Client: The target is an OmpR/PhoB-type domain-containing protein from Paenibacillus.

Target sequence: MSENIKNVTFLRDHCYVDFDRAIFVNHDLPCALSRIETSLLTCLVSKLGHIVTYGELIIFVTEPITPNELHVHMSRIRKKIEDKSTSNNLISVRGVGYILIST

Starting minibinder sequence: MSRAERIARRLAREAERHAEAGNYREFHAVVRRLKRLIERYRGDPRVERFLRSKLREVQRAFDKHFETMLERAARRASQ

Predicted structure:
Amino acid sequence: MSENIKNVTFLRDHCYVDFDRAIFVNHDLPCALSRIETSLLTCLVSKLGHIVTYGELIIFVTEPITPNELHVHMSRIRKKIEDKSTSNNLISVRGVGYILIST
Amino acid sequence: MSRAERIARRLAREAERHAEAGNYREFHAVVRRLKRLIERYRGDPRVERFLRSKLREVQRAFDKHFETMLERAARRASQ
């Protein structure tokens, strides 16, 4: 019998990140997350609703990524988690970092 | 001061120099060494706390460099 999995984070109703499976699920439709995307989301979730700086993100990810590559990965995450019926849960704070929110 | 703490201080200074120089691969390599040291001392709260404070110093040094690059890019675009 399956227990409530603690490695799941809901961003909004029926939309969640499953960190064990490295997927984002939107109303039962799964979308694969890369290793870097999963790692970045792990960092963002650790401070859900609060700013995570570029340095925090860069240092958290084990692979050496540049500031420009960070923005590319964040853009990919944003596209995967966006929903035409709601505001996107990933907020860019120019010059500082990113905020992941739950609604 | 323990040997681990002295090593962490040296690693933090190295990482800061690499961040200032824009040597991102070398920066990450040094950060990885500091992270491995932290993991090794997870059973020693006093040492682990000090090591993590050095990682935060490295993080702030990187943010300072990152912000400067972004400001320079913004000024260049407005010219």

Consultant: Every structure and every effect on binding here is computed, not measured.

Client: Does the binder's D63I variant lose affinity for the target?

Consultant: Yes, a large loss is predicted. D63, on the binder's third helix, hydrogen-bonds to target T53 and the backbone of G55. Isoleucine's side chain can make neither bond, and the variant has no reliable modelled placement. The starting sequence remains the working design.

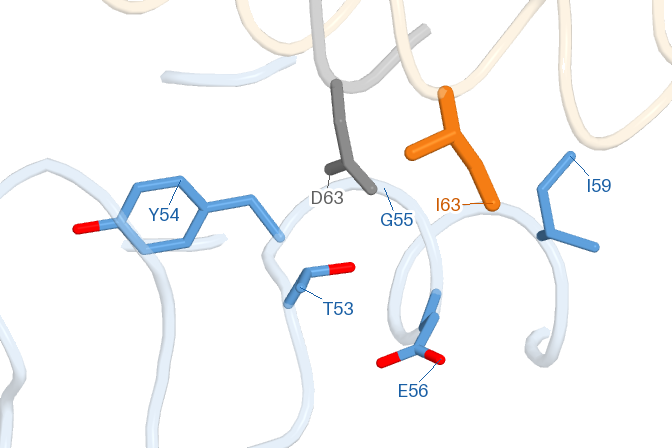
D63I near target T53, Y54 and G55, with the old side chain gray, the new one orange and target residues blue. Throughout, dashed lines are the polar contacts of just the one model drawn; a bond that most other predictions lack is treated as absent in the text.

Client: In your view, is D63M a gain or a loss for binding?

Consultant: A large predicted loss. Methionine is more flexible than isoleucine, yet again no convincing complex emerges. That suggests the trouble lies in losing aspartate's hydrogen bonds, so D63 stays.

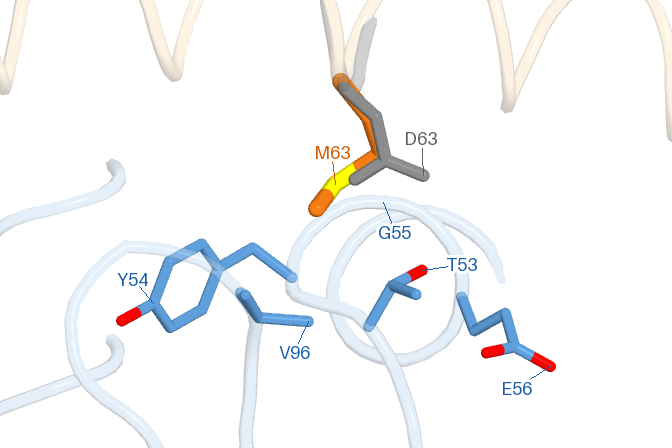
D63M, laid onto the earlier design's pose, near target T53, Y54, G55 and V96.

Client: Assess whether Q59A is likely to gain or lose affinity.

Consultant: It is predicted to gain. Binder Q59, on the third helix, lies against target G55, E56 and I59, whereas alanine touches only G55. Fewer contacts don't explain a gain, though burying a polar amide without a hydrogen bond may be costly. Q59A enters the working design.

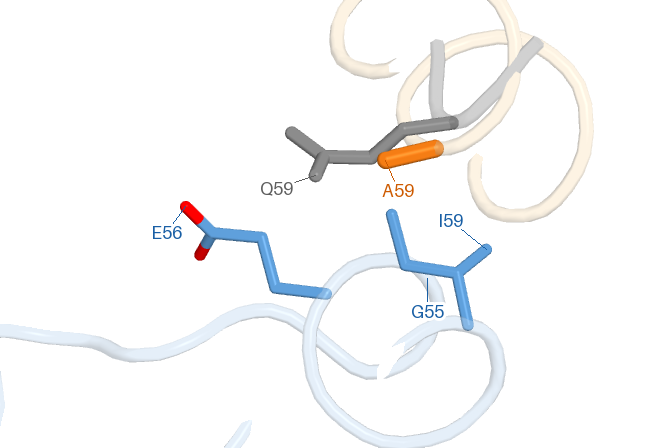
Q59A beside target G55, E56 and I59.

Client: Does the H28F variant lose affinity?

Consultant: No, predicted affinity is preserved. H28, on the binder's second helix, meets target I58 and P64 and hydrogen-bonds to the backbone of I65. Phenylalanine touches all three without that bond, while binder K35 gains one to the backbone of target V61. Another ring seems acceptable here, but H28 stays.

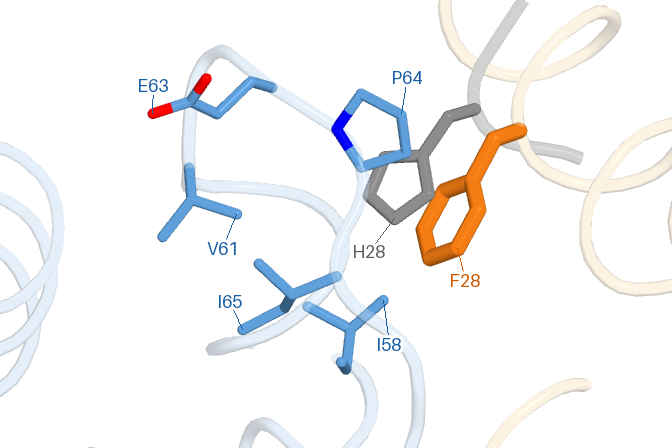
H28F among target I58, V61, E63, P64 and I65.

Client: Would you call Y24F with L55I a gain or a loss?

Consultant: A wash, by the predictions. At binder position 24, on the second helix, either ring rests on target T66 and P67, so the hydroxyl looks dispensable. On the third helix, isoleucine only grazes target I59, which L55 sits against. Neither change is kept.

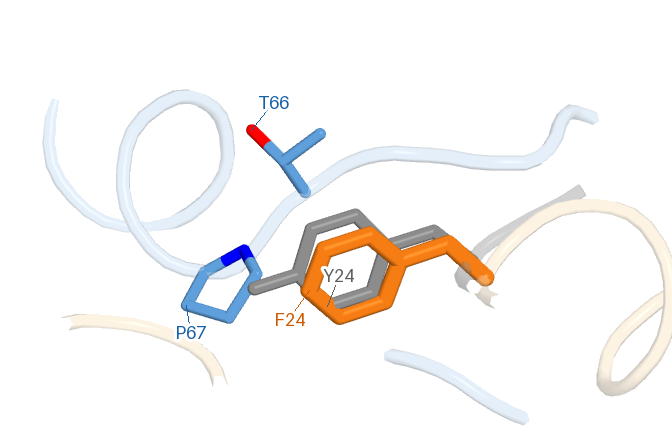
Y24F beside target T66 and P67.

Client: Is F66G likely to gain or lose affinity?

Consultant: It is expected to lose heavily. F66, on the binder's third helix, nestles against target Y54, P67, L70 and H71, while glycine holds no lasting contact. Binder H28 also loses target I58, and D63 its bond to the backbone of target Y54, although K35 gains a backbone bond. The ring probably anchors this patch, and glycine may also loosen the helix. F66 stays.

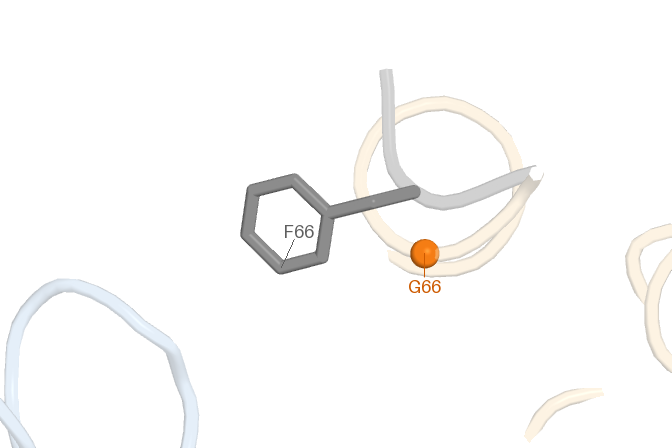
F66G, with the old binder laid onto the new pose and no target residue near enough to draw.

Client: Does the design with Y24H and F62R lose affinity?

Consultant: No, computed affinity holds. Histidine keeps tyrosine's contacts with target T66 and P67. On the binder's third helix, R62 still meets target G55 and I58, perhaps through its hydrocarbon stem, but gives up P67. Binder A59 also loses touch with target G55. The working design is unchanged.

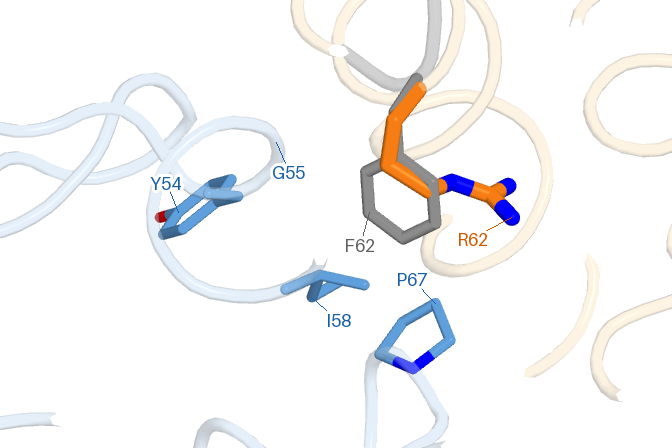
F62R near target Y54, G55, I58 and P67.

Client: Is A59Y with D63L a gain or a loss, as you see it?

Consultant: A severe predicted loss. Binder A59 sits against target G55, and D63 bonds to target T53 and the backbone of Y54 and G55; the variant cannot be placed with confidence. Losing aspartate could suffice, given the earlier designs, so tyrosine's effect is unknown. Both changes are dropped.

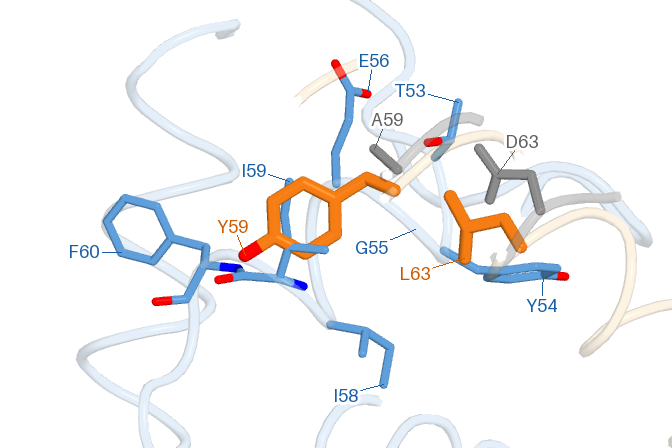
A59Y and D63L, laid onto the earlier design's pose, near target T53, Y54, G55, E56 and I59.

Client: Assess whether D63L with E67M is likely to gain or lose affinity.

Consultant: Likely to lose a great deal, the predictions say. Binder E67 only brushes target Y54 and G95, whereas D63 supplies hydrogen bonds that leucine cannot, and no dependable binding arrangement appears. Aspartate suits the exposed backbone NH groups at the start of a helix, plausibly its role at target Y54 and G55. Neither change is adopted.

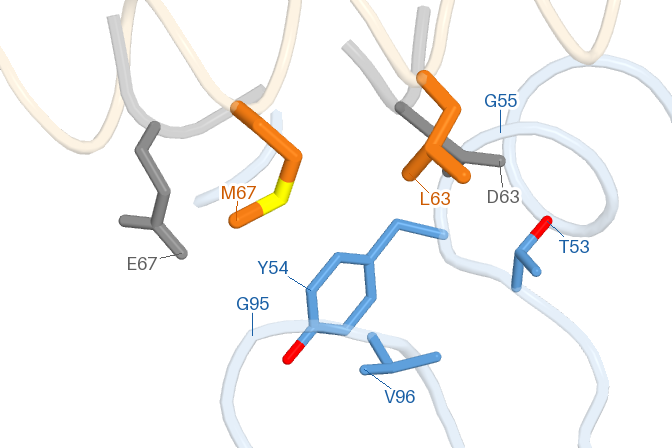
D63L and E67M near target T53, Y54, G55, G95 and V96.

Client: Does Y24Q with F27V lose affinity?

Consultant: Yes, modelled affinity falls. Binder Q24 trades the ring's contacts with target T66 and P67 for a bond to the backbone of I65. One turn along, F27 lies against target I58 and I59, while valine scarcely reaches I59. Binder D63 and F66 also lose some contact. Reduced aromatic packing may be responsible, but the two changes can't be separated, and neither is kept.

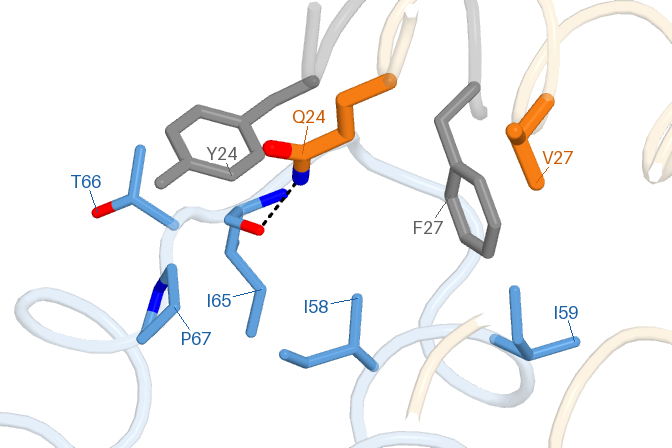
Y24Q and F27V near target I58, I59, I65, T66 and P67.

Client: Do you read V31A with R32Q as a gain or a loss?

Consultant: A predicted gain. On the binder's second helix, A31 touches target I59 as valine does, and Q32 bonds to that residue's backbone, where arginine has no stable contact. Binder H28 shifts its backbone bonding from target I65 to V61 and E63 and picks up T62. The helix may settle better against this loop, though neither change can take the credit alone. Both join the working design.

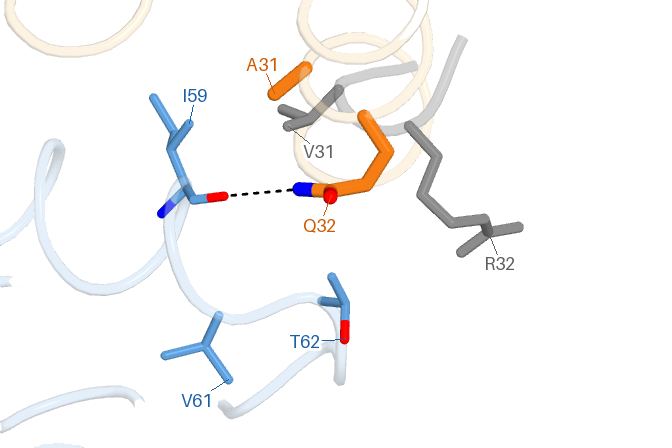
V31A and R32Q near target I59, V61 and T62.

Client: Is F62Y likely to gain or lose affinity?

Consultant: It is expected to gain. Both rings lie against target Y54, G55 and I58, and binder A73 newly reaches target T66. The added hydroxyl shows no hydrogen bond to the target, so the contacts don't clearly explain the improvement. F62Y is carried forward.

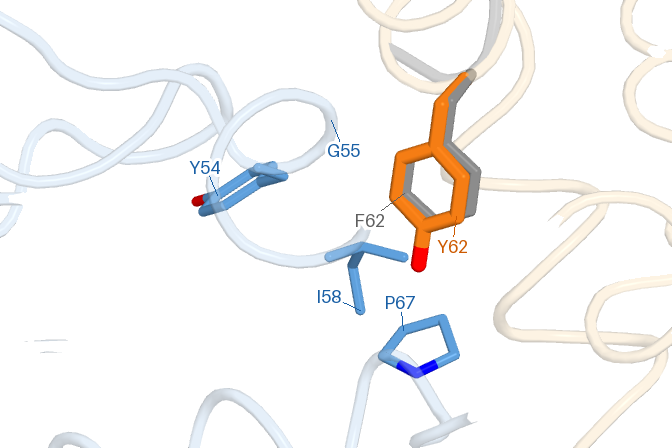
F62Y beside target Y54, G55, I58 and P67.

Client: Does the Q32T variant lose affinity?

Consultant: No, predicted affinity is about the same. The shorter threonine loses glutamine's bond to the backbone of target I59. Binder H28 also parts from target I58, and D63 from the backbone of target Y54. The Q32 bond therefore seems nonessential, though the working design retains it.

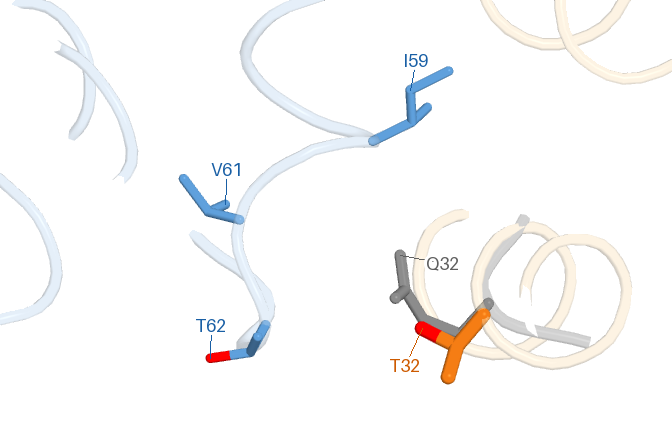
Q32T near target I59, V61 and T62.

Client: In your view, is the binder's A59I a gain or a loss?

Consultant: Seemingly neither; the prediction is level. Isoleucine keeps alanine's contacts with target G55 and E56 and adds target I59. There is evidently room for more than a methyl group, so glutamine's drawback may be polarity rather than size. A59 stays.

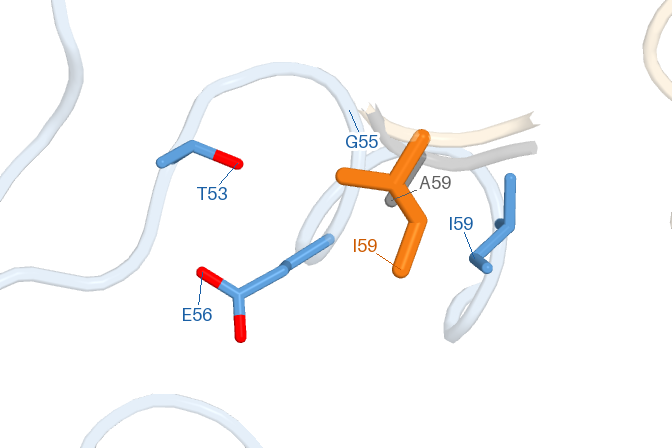
Binder A59I near target T53, G55, E56 and I59.

Client: Assess whether F27V with L70R is likely to gain or lose affinity.

Consultant: Likely neither; modelled affinity holds. Binder V27 loses the ring's contact with target I59, while R70, on the third helix, rests on target P67 as leucine does. Binder Y62 swaps target Y54 for P67. F27 appears dispensable in this setting, unless arginine compensates. Neither change is taken up.

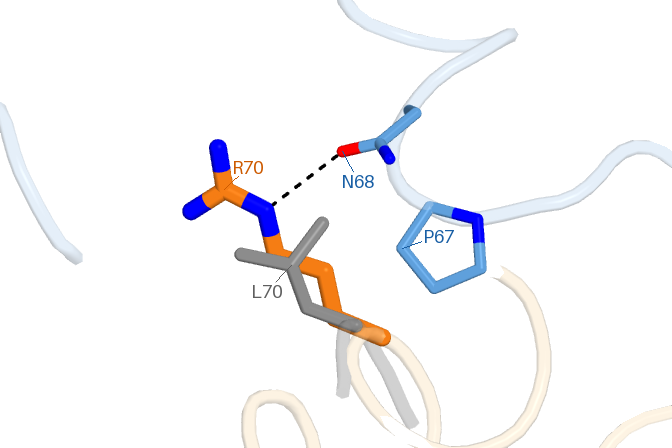
Binder L70R beside target P67 and N68.

Client: Does the H28T variant lose affinity?

Consultant: Yes, a loss is predicted. Binder H28 spans target I58, T62, E63 and P64 and bonds to the backbone of V61 and E63. Threonine reaches only P64, and binder Q32 loses its backbone bond too. Since phenylalanine is tolerated in an earlier design, a ring's breadth may matter more than its hydrogen bonds. H28 stays.

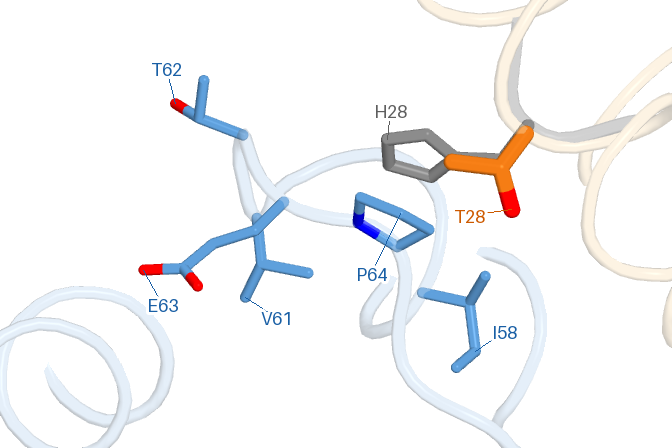
H28T among target I58, V61, T62, E63 and P64.

Client: Would you call H28R with Y62L a gain or a loss?

Consultant: A loss, as computed. Of histidine's contacts, arginine keeps only target P64. Binder L62 holds target G55 and I58 but exchanges Y54 for I59, while binder A31 and Q32 both let go of target I59. The thinner loop contact resembles H28T, though leucine may contribute. Both changes are left out.

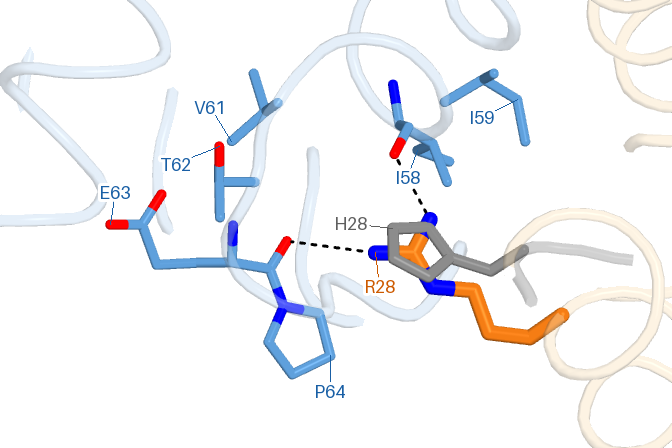
H28R near target I58, I59, V61, T62, E63 and P64.

Client: Which design ranks best overall?

Consultant: The one carrying V31A, R32Q, Q59A and F62Y, which is predicted to bind far better than the start and has a confidently modelled interface.

Its sequence: MSRAERIARRLAREAERHAEAGNYREFHAVAQRLKRLIERYRGDPRVERFLRSKLREVARAYDKHFETMLERAARRASQ

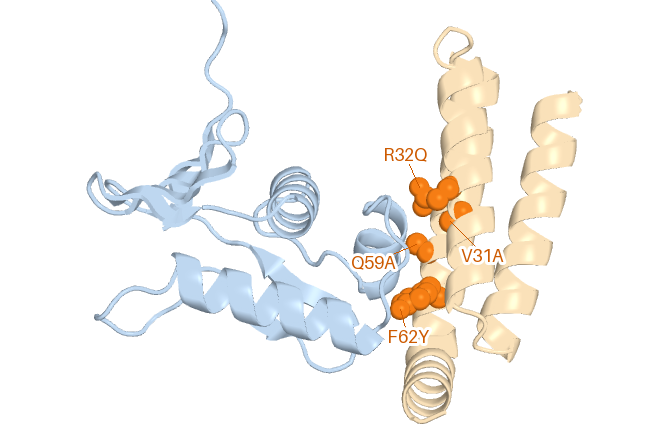
The final complex, with the target pale blue, the binder pale orange and side chains that differ from the start as orange spheres.

Client: What does this target want from a binder?

Consultant: The predictions favor two helices covering the target's Y54 to F60 helix and the loop leading to P67. Above all, they favor aspartate at binder position 63, bonding to target T53 and the adjoining backbone, and phenylalanine at 66, against target Y54 and P67. Binder position 28 prefers a ring against the loop, with histidine also offering backbone bonds.

Around those binder anchors, they favor alanine or isoleucine at 59, tyrosine at 62, and alanine at 31 paired with glutamine or threonine at 32. Position 24 appears to accept several rings. They argue against hydrophobic replacements at 63, glycine at 66, threonine at 28 and glutamine at 59, and against the pairs Y24Q with F27V and H28R with Y62L.